The target is a calcium-binding protein from Oscillatoriales, an order of cyanobacteria; the sequence shown may be one domain of it. The binder is an 84-residue miniprotein. Every structure here is a computer model, and every binding effect was predicted from those modelled interfaces, not measured.

Target sequence: MVVRFGGPGNDTLNGGPGNDTLNGFGGNDTINGKGGADRTNGGSGNDRIIDDDLVNFDIHNGGTGIDTIDYSNVSFSSGRVTINLATETTSVSGGNTETIRNFENVEGSQGGETIIGTSGANRLDGNGGNDTINGGSGADTIWVWLFWKDVWSGLERYRKSRRSSNRATSLN

The site lies near the end of the target chain. One part is a strand, D140 to F147, whose W143, W145, L146 and F147 offer greasy and aromatic surface. The other is the helix that follows, where W148, V151, W152, L155 and Y158 continue that surface and K149, R159 and R162 add positive charge. D125, on a nearby strand, adds a negative one.

Starting design: EEKLKDVLFRVLFKIDGDNAEVYFFPQKDGEDKQLVYKFDKDGNVTEIILLIKDKNGKIVKKIDKKSYKDLTKEDKEELLKFFQ

A model of the two together, with the target as the first chain:
């Protein structure tokens, strides 16, 4: 078990294999709890919290500012991953659910996942894999990898996401 | 029309209220090409833009049309090159 504190500057905090507590405080911080069930807090500023696997019950809090939850180092999981900023959870089908509070931006895993934004502005990057991304309402930026043959189906998924976000009832 | 190979693109959807823009980024290095589709609130295409720039950032070729039907034969040929 490790407890690490940053300071008012831009810090890089790493935990270890145990259940760690990491707090960036001020500045634009990069935080990686590593293994174990960790508690991370970005604090104020624009923070990046890295989660390298989805087998533990982590609790991540971006804090104030514009914060990113980063799963880009995750190559696969035991089931389909759903990253939902509105419900503040990342869940694996048939597996664990972790808490992700106060994030605006997502770096998805290299596997296929579902990413759901908030009503605010979100930057959502699916990275590799076959992803489904719903930005919600608000001004969103969505990055995907598409084969040319799939460009129009990707645009159609965007159109459906936009219509769903404009109504009280979801078509989910 | 010839079938295009399975070419992977990095695609950006930029959504801001009633407006949306979709950017296609080619994977080939050394070419400064940008393809953008603009959409209205109902998802209709309202503009197709292809910009080709030299290494100084100067635009050396531009396509800017309001729909697919406005594309000339030359425009279509240039768009095909973008995806090769």

In the starting model, the binder's first strand (L8 to D16) pairs with the target strand through backbone hydrogen bonds. Its second and third strands lie over the target helix, and F83, on the binder's C-terminal helix, rests on W148. This design was the first reference.

### Candidate 1: D16→L and Y37→M

The swaps were D16→L, at the end of strand 1, and Y37→M, on strand 3. This candidate underperformed the reference in silico by a wide margin, so the reference stayed. D16 had sat against the target's A139, and Y37 against W152. The new interface was not modelled reliably, so its contacts can't be read. One possible reason is that methionine gave up the ring that Y37 had set against W152.

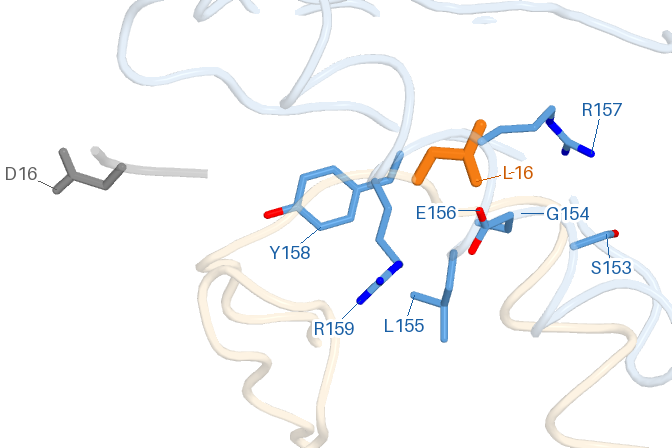
D16→L laid onto the earlier design's pose, near target residues L155, Y158 and R159; the old side chain is gray, the new one orange and the target's residues blue. Here and below, any dashes link polar atoms that lie close in one sampled model; only those that persist from model to model count as bonds in the text.

### Candidate 2: V11→Y and F39→V

V11→Y changed the middle of strand 1, and F39→V changed strand 3. The pair was predicted to weaken binding, and the reference was kept. V11 had touched the target's L146 while its backbone bonded to V144; F39 had covered L155. With no dependable model of the new interface, the likeliest inference is one of size: tyrosine may be too bulky at 11, and valine too small at 39.

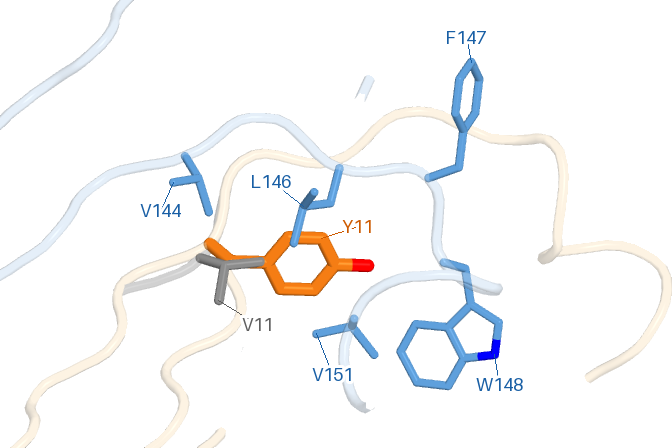
V11→Y near target residues V144, L146, W148 and V151.

### Candidate 3: K14→R and F39→W

Here K14→R, on strand 1, came with F39→W, on strand 3. The modelled interaction got weaker, and the reference did not change. K14 had made only slight contact with the target's D140 and T141, and arginine keeps its positive charge. F39 had rested on L155, where the larger tryptophan may not fit well, but the new contacts could not be modelled with confidence.

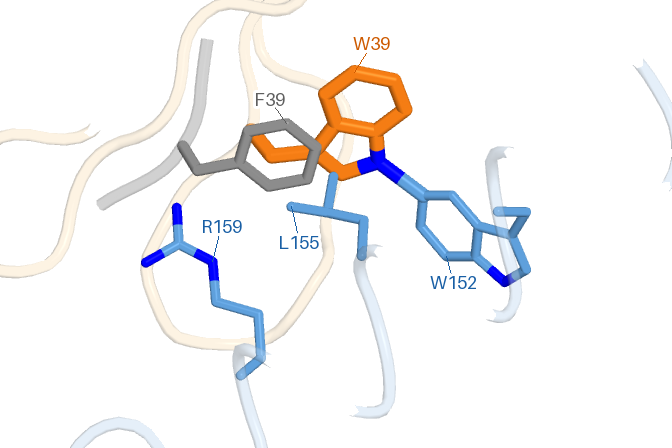
F39→W near target residues W152, L155 and R159.

### Candidate 4: L12→K and N19→D

L12→K fell on strand 1 and N19→D at the start of strand 2. The predicted effect was neutral, and the reference was retained. K12 still lay against the target's T141 and W143, as L12 had, perhaps because lysine's long carbon chain can cover similar surface. D19, like N19, only grazed R162, so its new negative charge brought no visible gain.

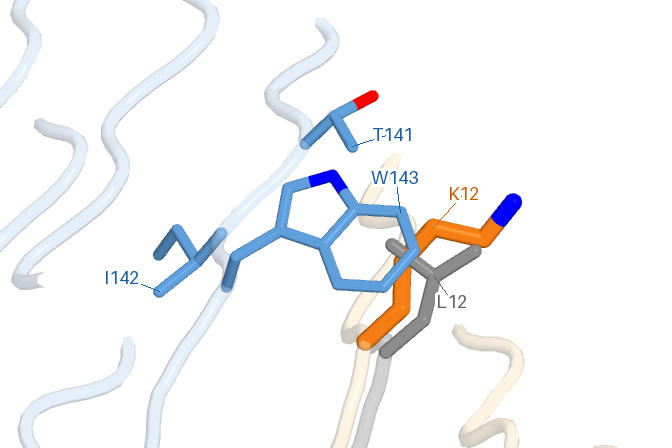
L12→K near target residues T141, I142 and W143.

### Candidate 5: F24→L and F83→I

Both swaps replaced a phenylalanine: F24→L on strand 2, F83→I on the C-terminal helix. Together they were predicted to strengthen binding by a large margin, and this candidate became the reference. L24 kept F24's contact with the target's V151 and added W148, while I83 stayed on W148. Elsewhere, F13 gained I142 and L4 lost W148. Smaller greasy side chains may suit this crowded patch better, though the two effects can't be separated.

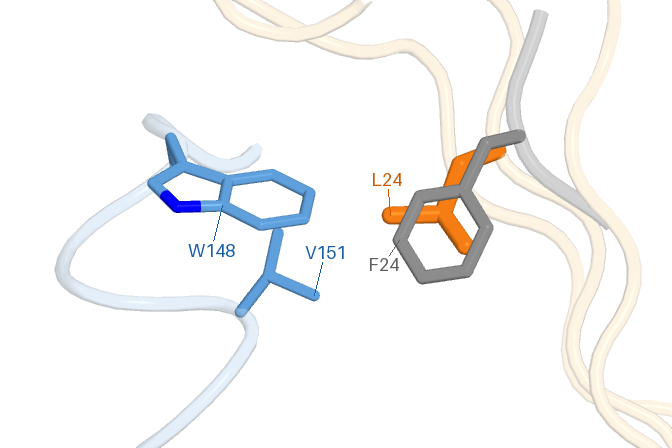
F24→L near target residues W148 and V151.

### Candidate 6: V7→K and I83→K

Two lysines came in, V7→K in the loop before strand 1 and I83→K on the helix. This candidate outperformed the reference in silico and replaced it. The contacts only partly explain why. K7 lost V7's backbone hydrogen bond with the target's W148 and kept just light contact there. K83 still lay against W148, possibly through its carbon chain, with its charge free to face water.

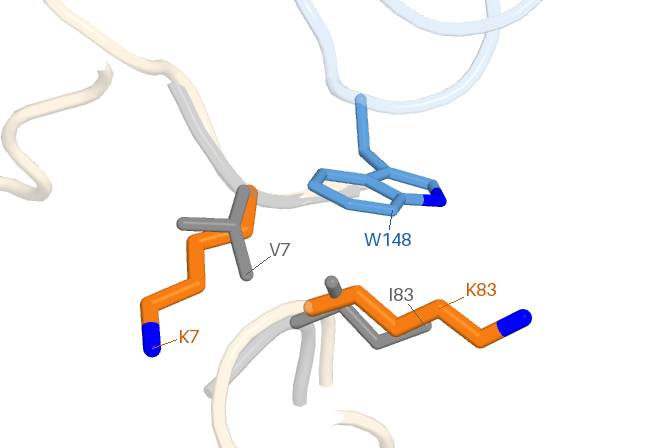
V7→K and I83→K near target residue W148.

### Candidate 7: V11→I and L24→M

V11→I lengthened a side chain on strand 1, and L24→M altered strand 2. The pair was expected to reduce affinity, and the reference stood. I11 kept the backbone bond with the target's V144 and touched both V144 and L146. M24 held V151 but lost W148, and F13 lost L146. The lost greasy contacts fit the result, but they don't show which swap mattered more.

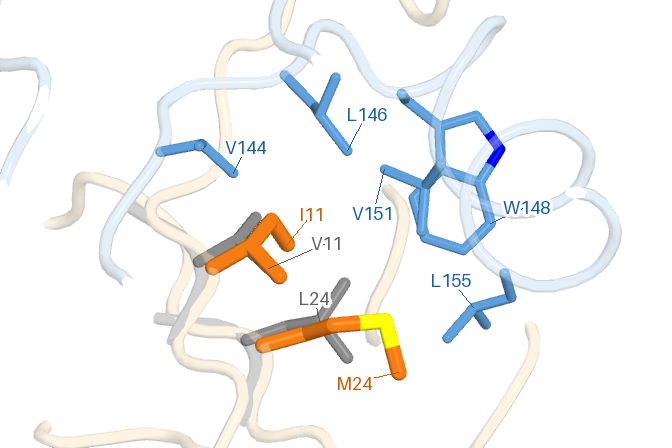
V11→I and L24→M near target residues V144, L146, W148 and V151.

### Candidate 8: V11→Y and G17→Y

The swaps were V11→Y on strand 1 and G17→Y in the turn after it. The predicted effect was strongly negative, and the reference was unchanged. V11 had touched the target's L146, while G17 had no steady contact. Two large rings replaced two small residues, so crowding is a fair inference, but the new interface could not be modelled reliably.

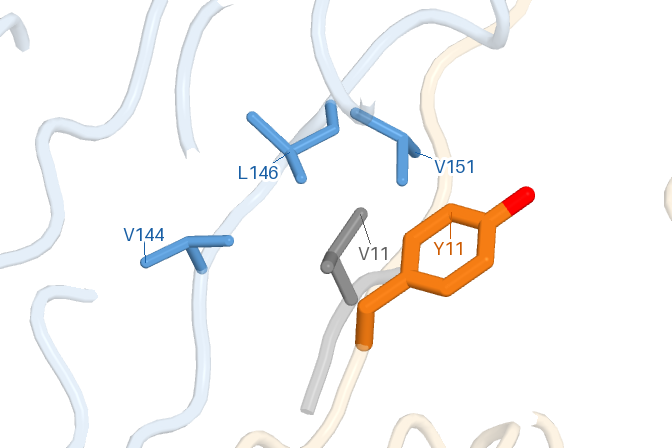
V11→Y near target residues V144, L146 and V151.

### Candidate 9: A20→I and F25→Y

Both swaps sat on strand 2. This candidate was predicted to bind more strongly than the reference and took its place. A20 had made no steady contact, whereas I20 reached the target's L155, Y158 and R159, a gain in greasy surface that may account for much of the result. Y25 stayed on W143, as F25 had. L24 also gained W152, while D18 lost a backbone hydrogen bond to R162.

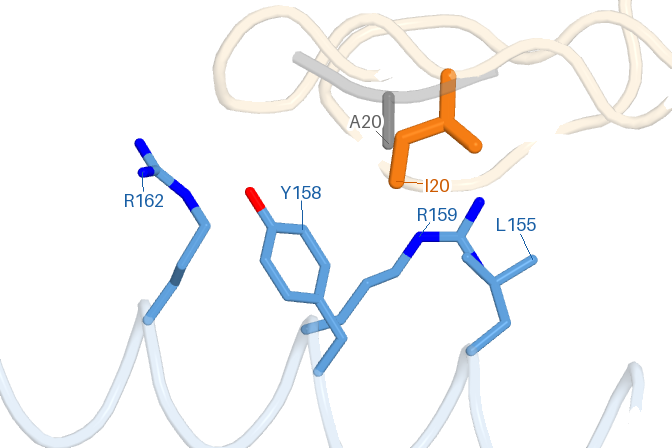
A20→I near target residues L155, Y158, R159 and R162.

### Candidate 10: F13→M and G17→A

F13→M changed strand 1, and G17→A the turn beyond it. The modelled interaction became weaker, and the reference remained. F13 had touched the target's I142, V144, L146 and V151; M13 kept only its backbone bond with I142. A17 lost a backbone hydrogen bond to Y158, and D18 lost its salt bridge with R162. Losing the aromatic ring probably hurt, but the turn changed too.

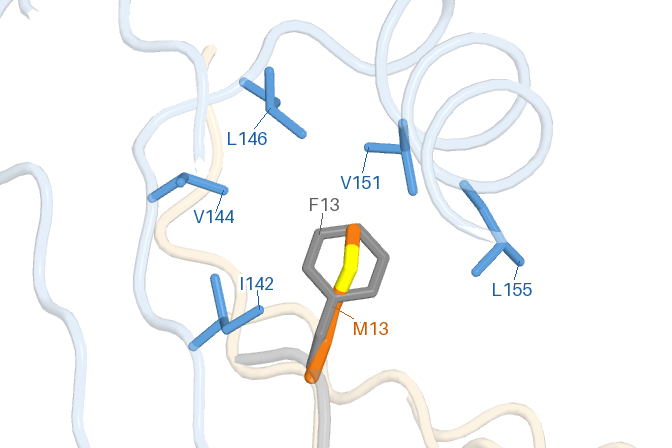
F13→M near target residues I142, V144, L146 and V151.

### Candidate 11: D6→N and L12→K

D6→N, in the loop before strand 1, was paired with L12→K on that strand. No real change in affinity was predicted, and the reference was kept. N6 stayed on the target's F147 but let go of K149, which fits the loss of a negative charge beside a positive one. K12 again held T141 and W143.

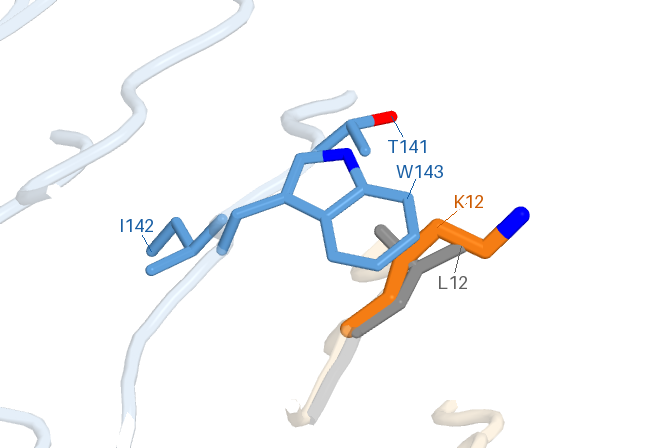
L12→K near target residues T141, I142 and W143.

### Candidate 12: F39→Y and K83→F

F39→Y was on strand 3, and K83→F restored the helix's starting residue. The pair was expected to reduce affinity greatly, and the reference held. Y39 kept the target's L155 and R159 and even added W152, while F83 still met W148. L35 lost W148, but the contacts as a whole don't explain so large a drop.

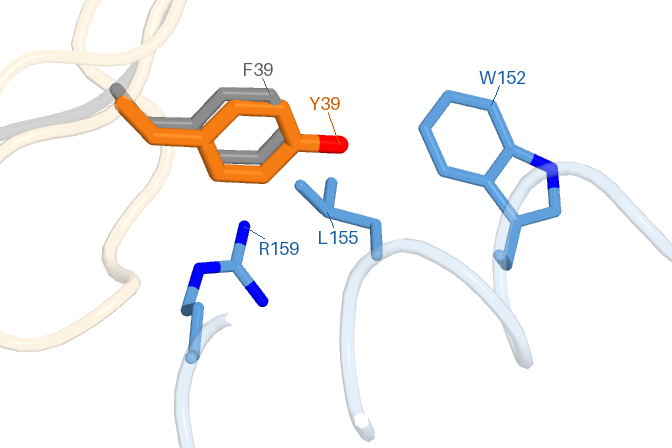
F39→Y near target residues W152, L155 and R159.

### Candidate 13: R10→M and I15→A

Both swaps were on strand 1. In silico, this candidate fell far short of the reference, which stayed in place. M10 still covered the target's W143 and W145 but lost R10's salt bridge with D125. A15 lost I15's backbone pairing with D140 and its packing against Y158, though its backbone now bonded to Y158. Lost charge pairing and lost greasy surface both fit the result.

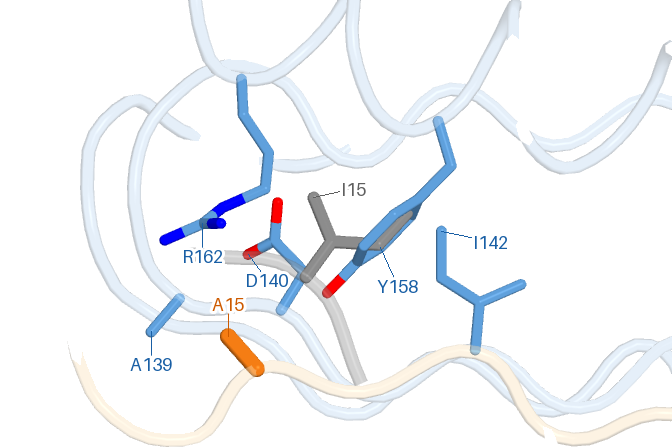
I15→A near target residues A139, D140, Y158 and R162.

### Candidate 14: L8→A and F13→W

Strand 1 changed twice, through L8→A and F13→W. Binding was predicted to weaken severely, and the reference was not replaced. A8 kept the target's F147 but lost W145 and L146, as expected of a much smaller side chain. W13 kept its backbone bond with I142, but its ring moved to G154, L155 and L171, away from the patch F13 had filled.

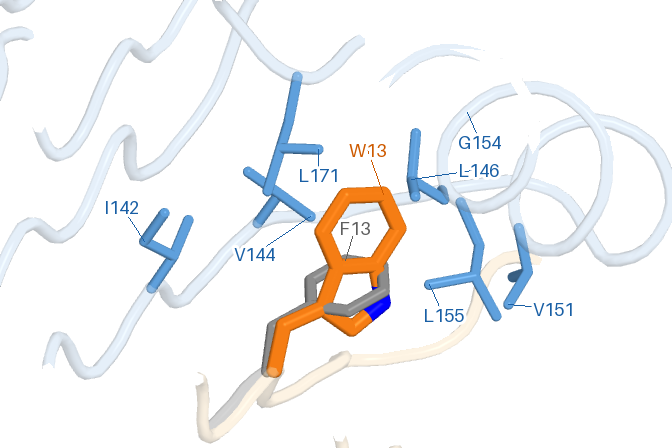
F13→W near target residues I142, V144, L146, V151 and L155.

### Candidate 15: L8→K and Y37→I

L8→K put a charge on strand 1, and Y37→I removed a ring from strand 3. The predicted effect was heavily negative, so the reference stood. K8 still touched the target's W145, L146 and F147, and I37 still touched W152. The contact list therefore shows no loss; a charge set among greasy residues is one plausible cost.

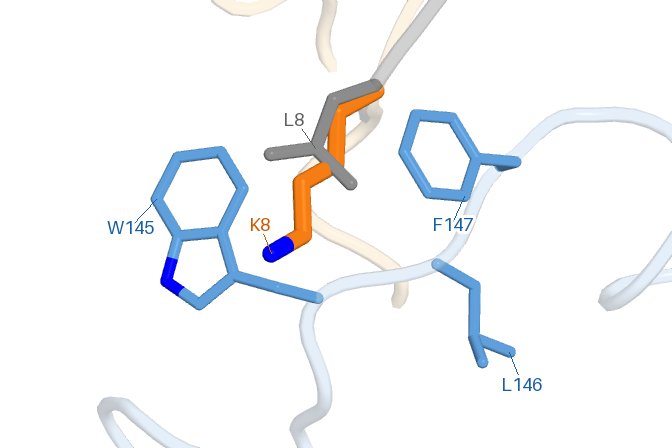
L8→K near target residues W145, L146 and F147.

### The best design

The best design overall was candidate 9. It carries V7→K, A20→I, F24→L, F25→Y and F83→K, and is predicted to bind far more strongly than the starting design.

Final design: EEKLKDKLFRVLFKIDGDNIEVYLYPQKDGEDKQLVYKFDKDGNVTEIILLIKDKNGKIVKKIDKKSYKDLTKEDKEELLKFKQ

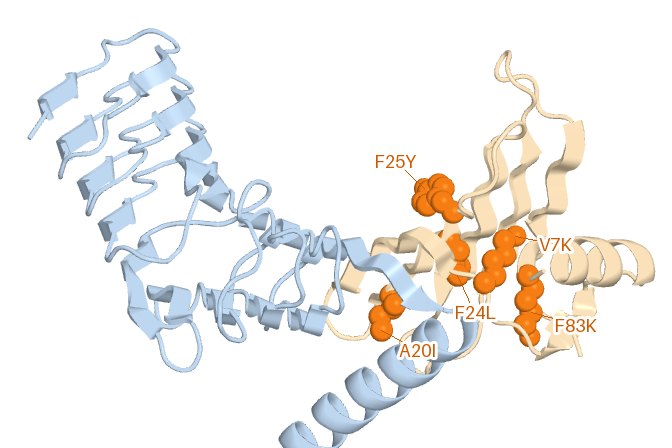
The whole final complex, with the target pale blue, the binder pale orange, and the side chains that differ from the start as orange spheres.

### What this target wants from a binder

The predictions favor a first strand that pairs with the target's D140 to L146 and presents greasy side chains. L8 and F13 look central: both replacements tried at each scored worse, though always beside another swap. V11 seems to need its modest size, since isoleucine and tyrosine both came with losses. R10 suits D125 by charge, and I15 suits Y158, but they were only tested together. Position 12 is tolerant, accepting leucine or lysine.

Over the helix, the predictions favor isoleucine at 20, leucine at 24, and the aromatics Y37 and F39. Every replacement tried at 37 or 39 was in a losing pair. At 83, against W148, lysine appears to serve better than phenylalanine, though it was never tested alone.

What to avoid, on these predictions, is bulk at 11, a shrunken or charged side chain at 8, and side chains added to the turn at G17. Swaps made in pairs leave each share of the blame uncertain.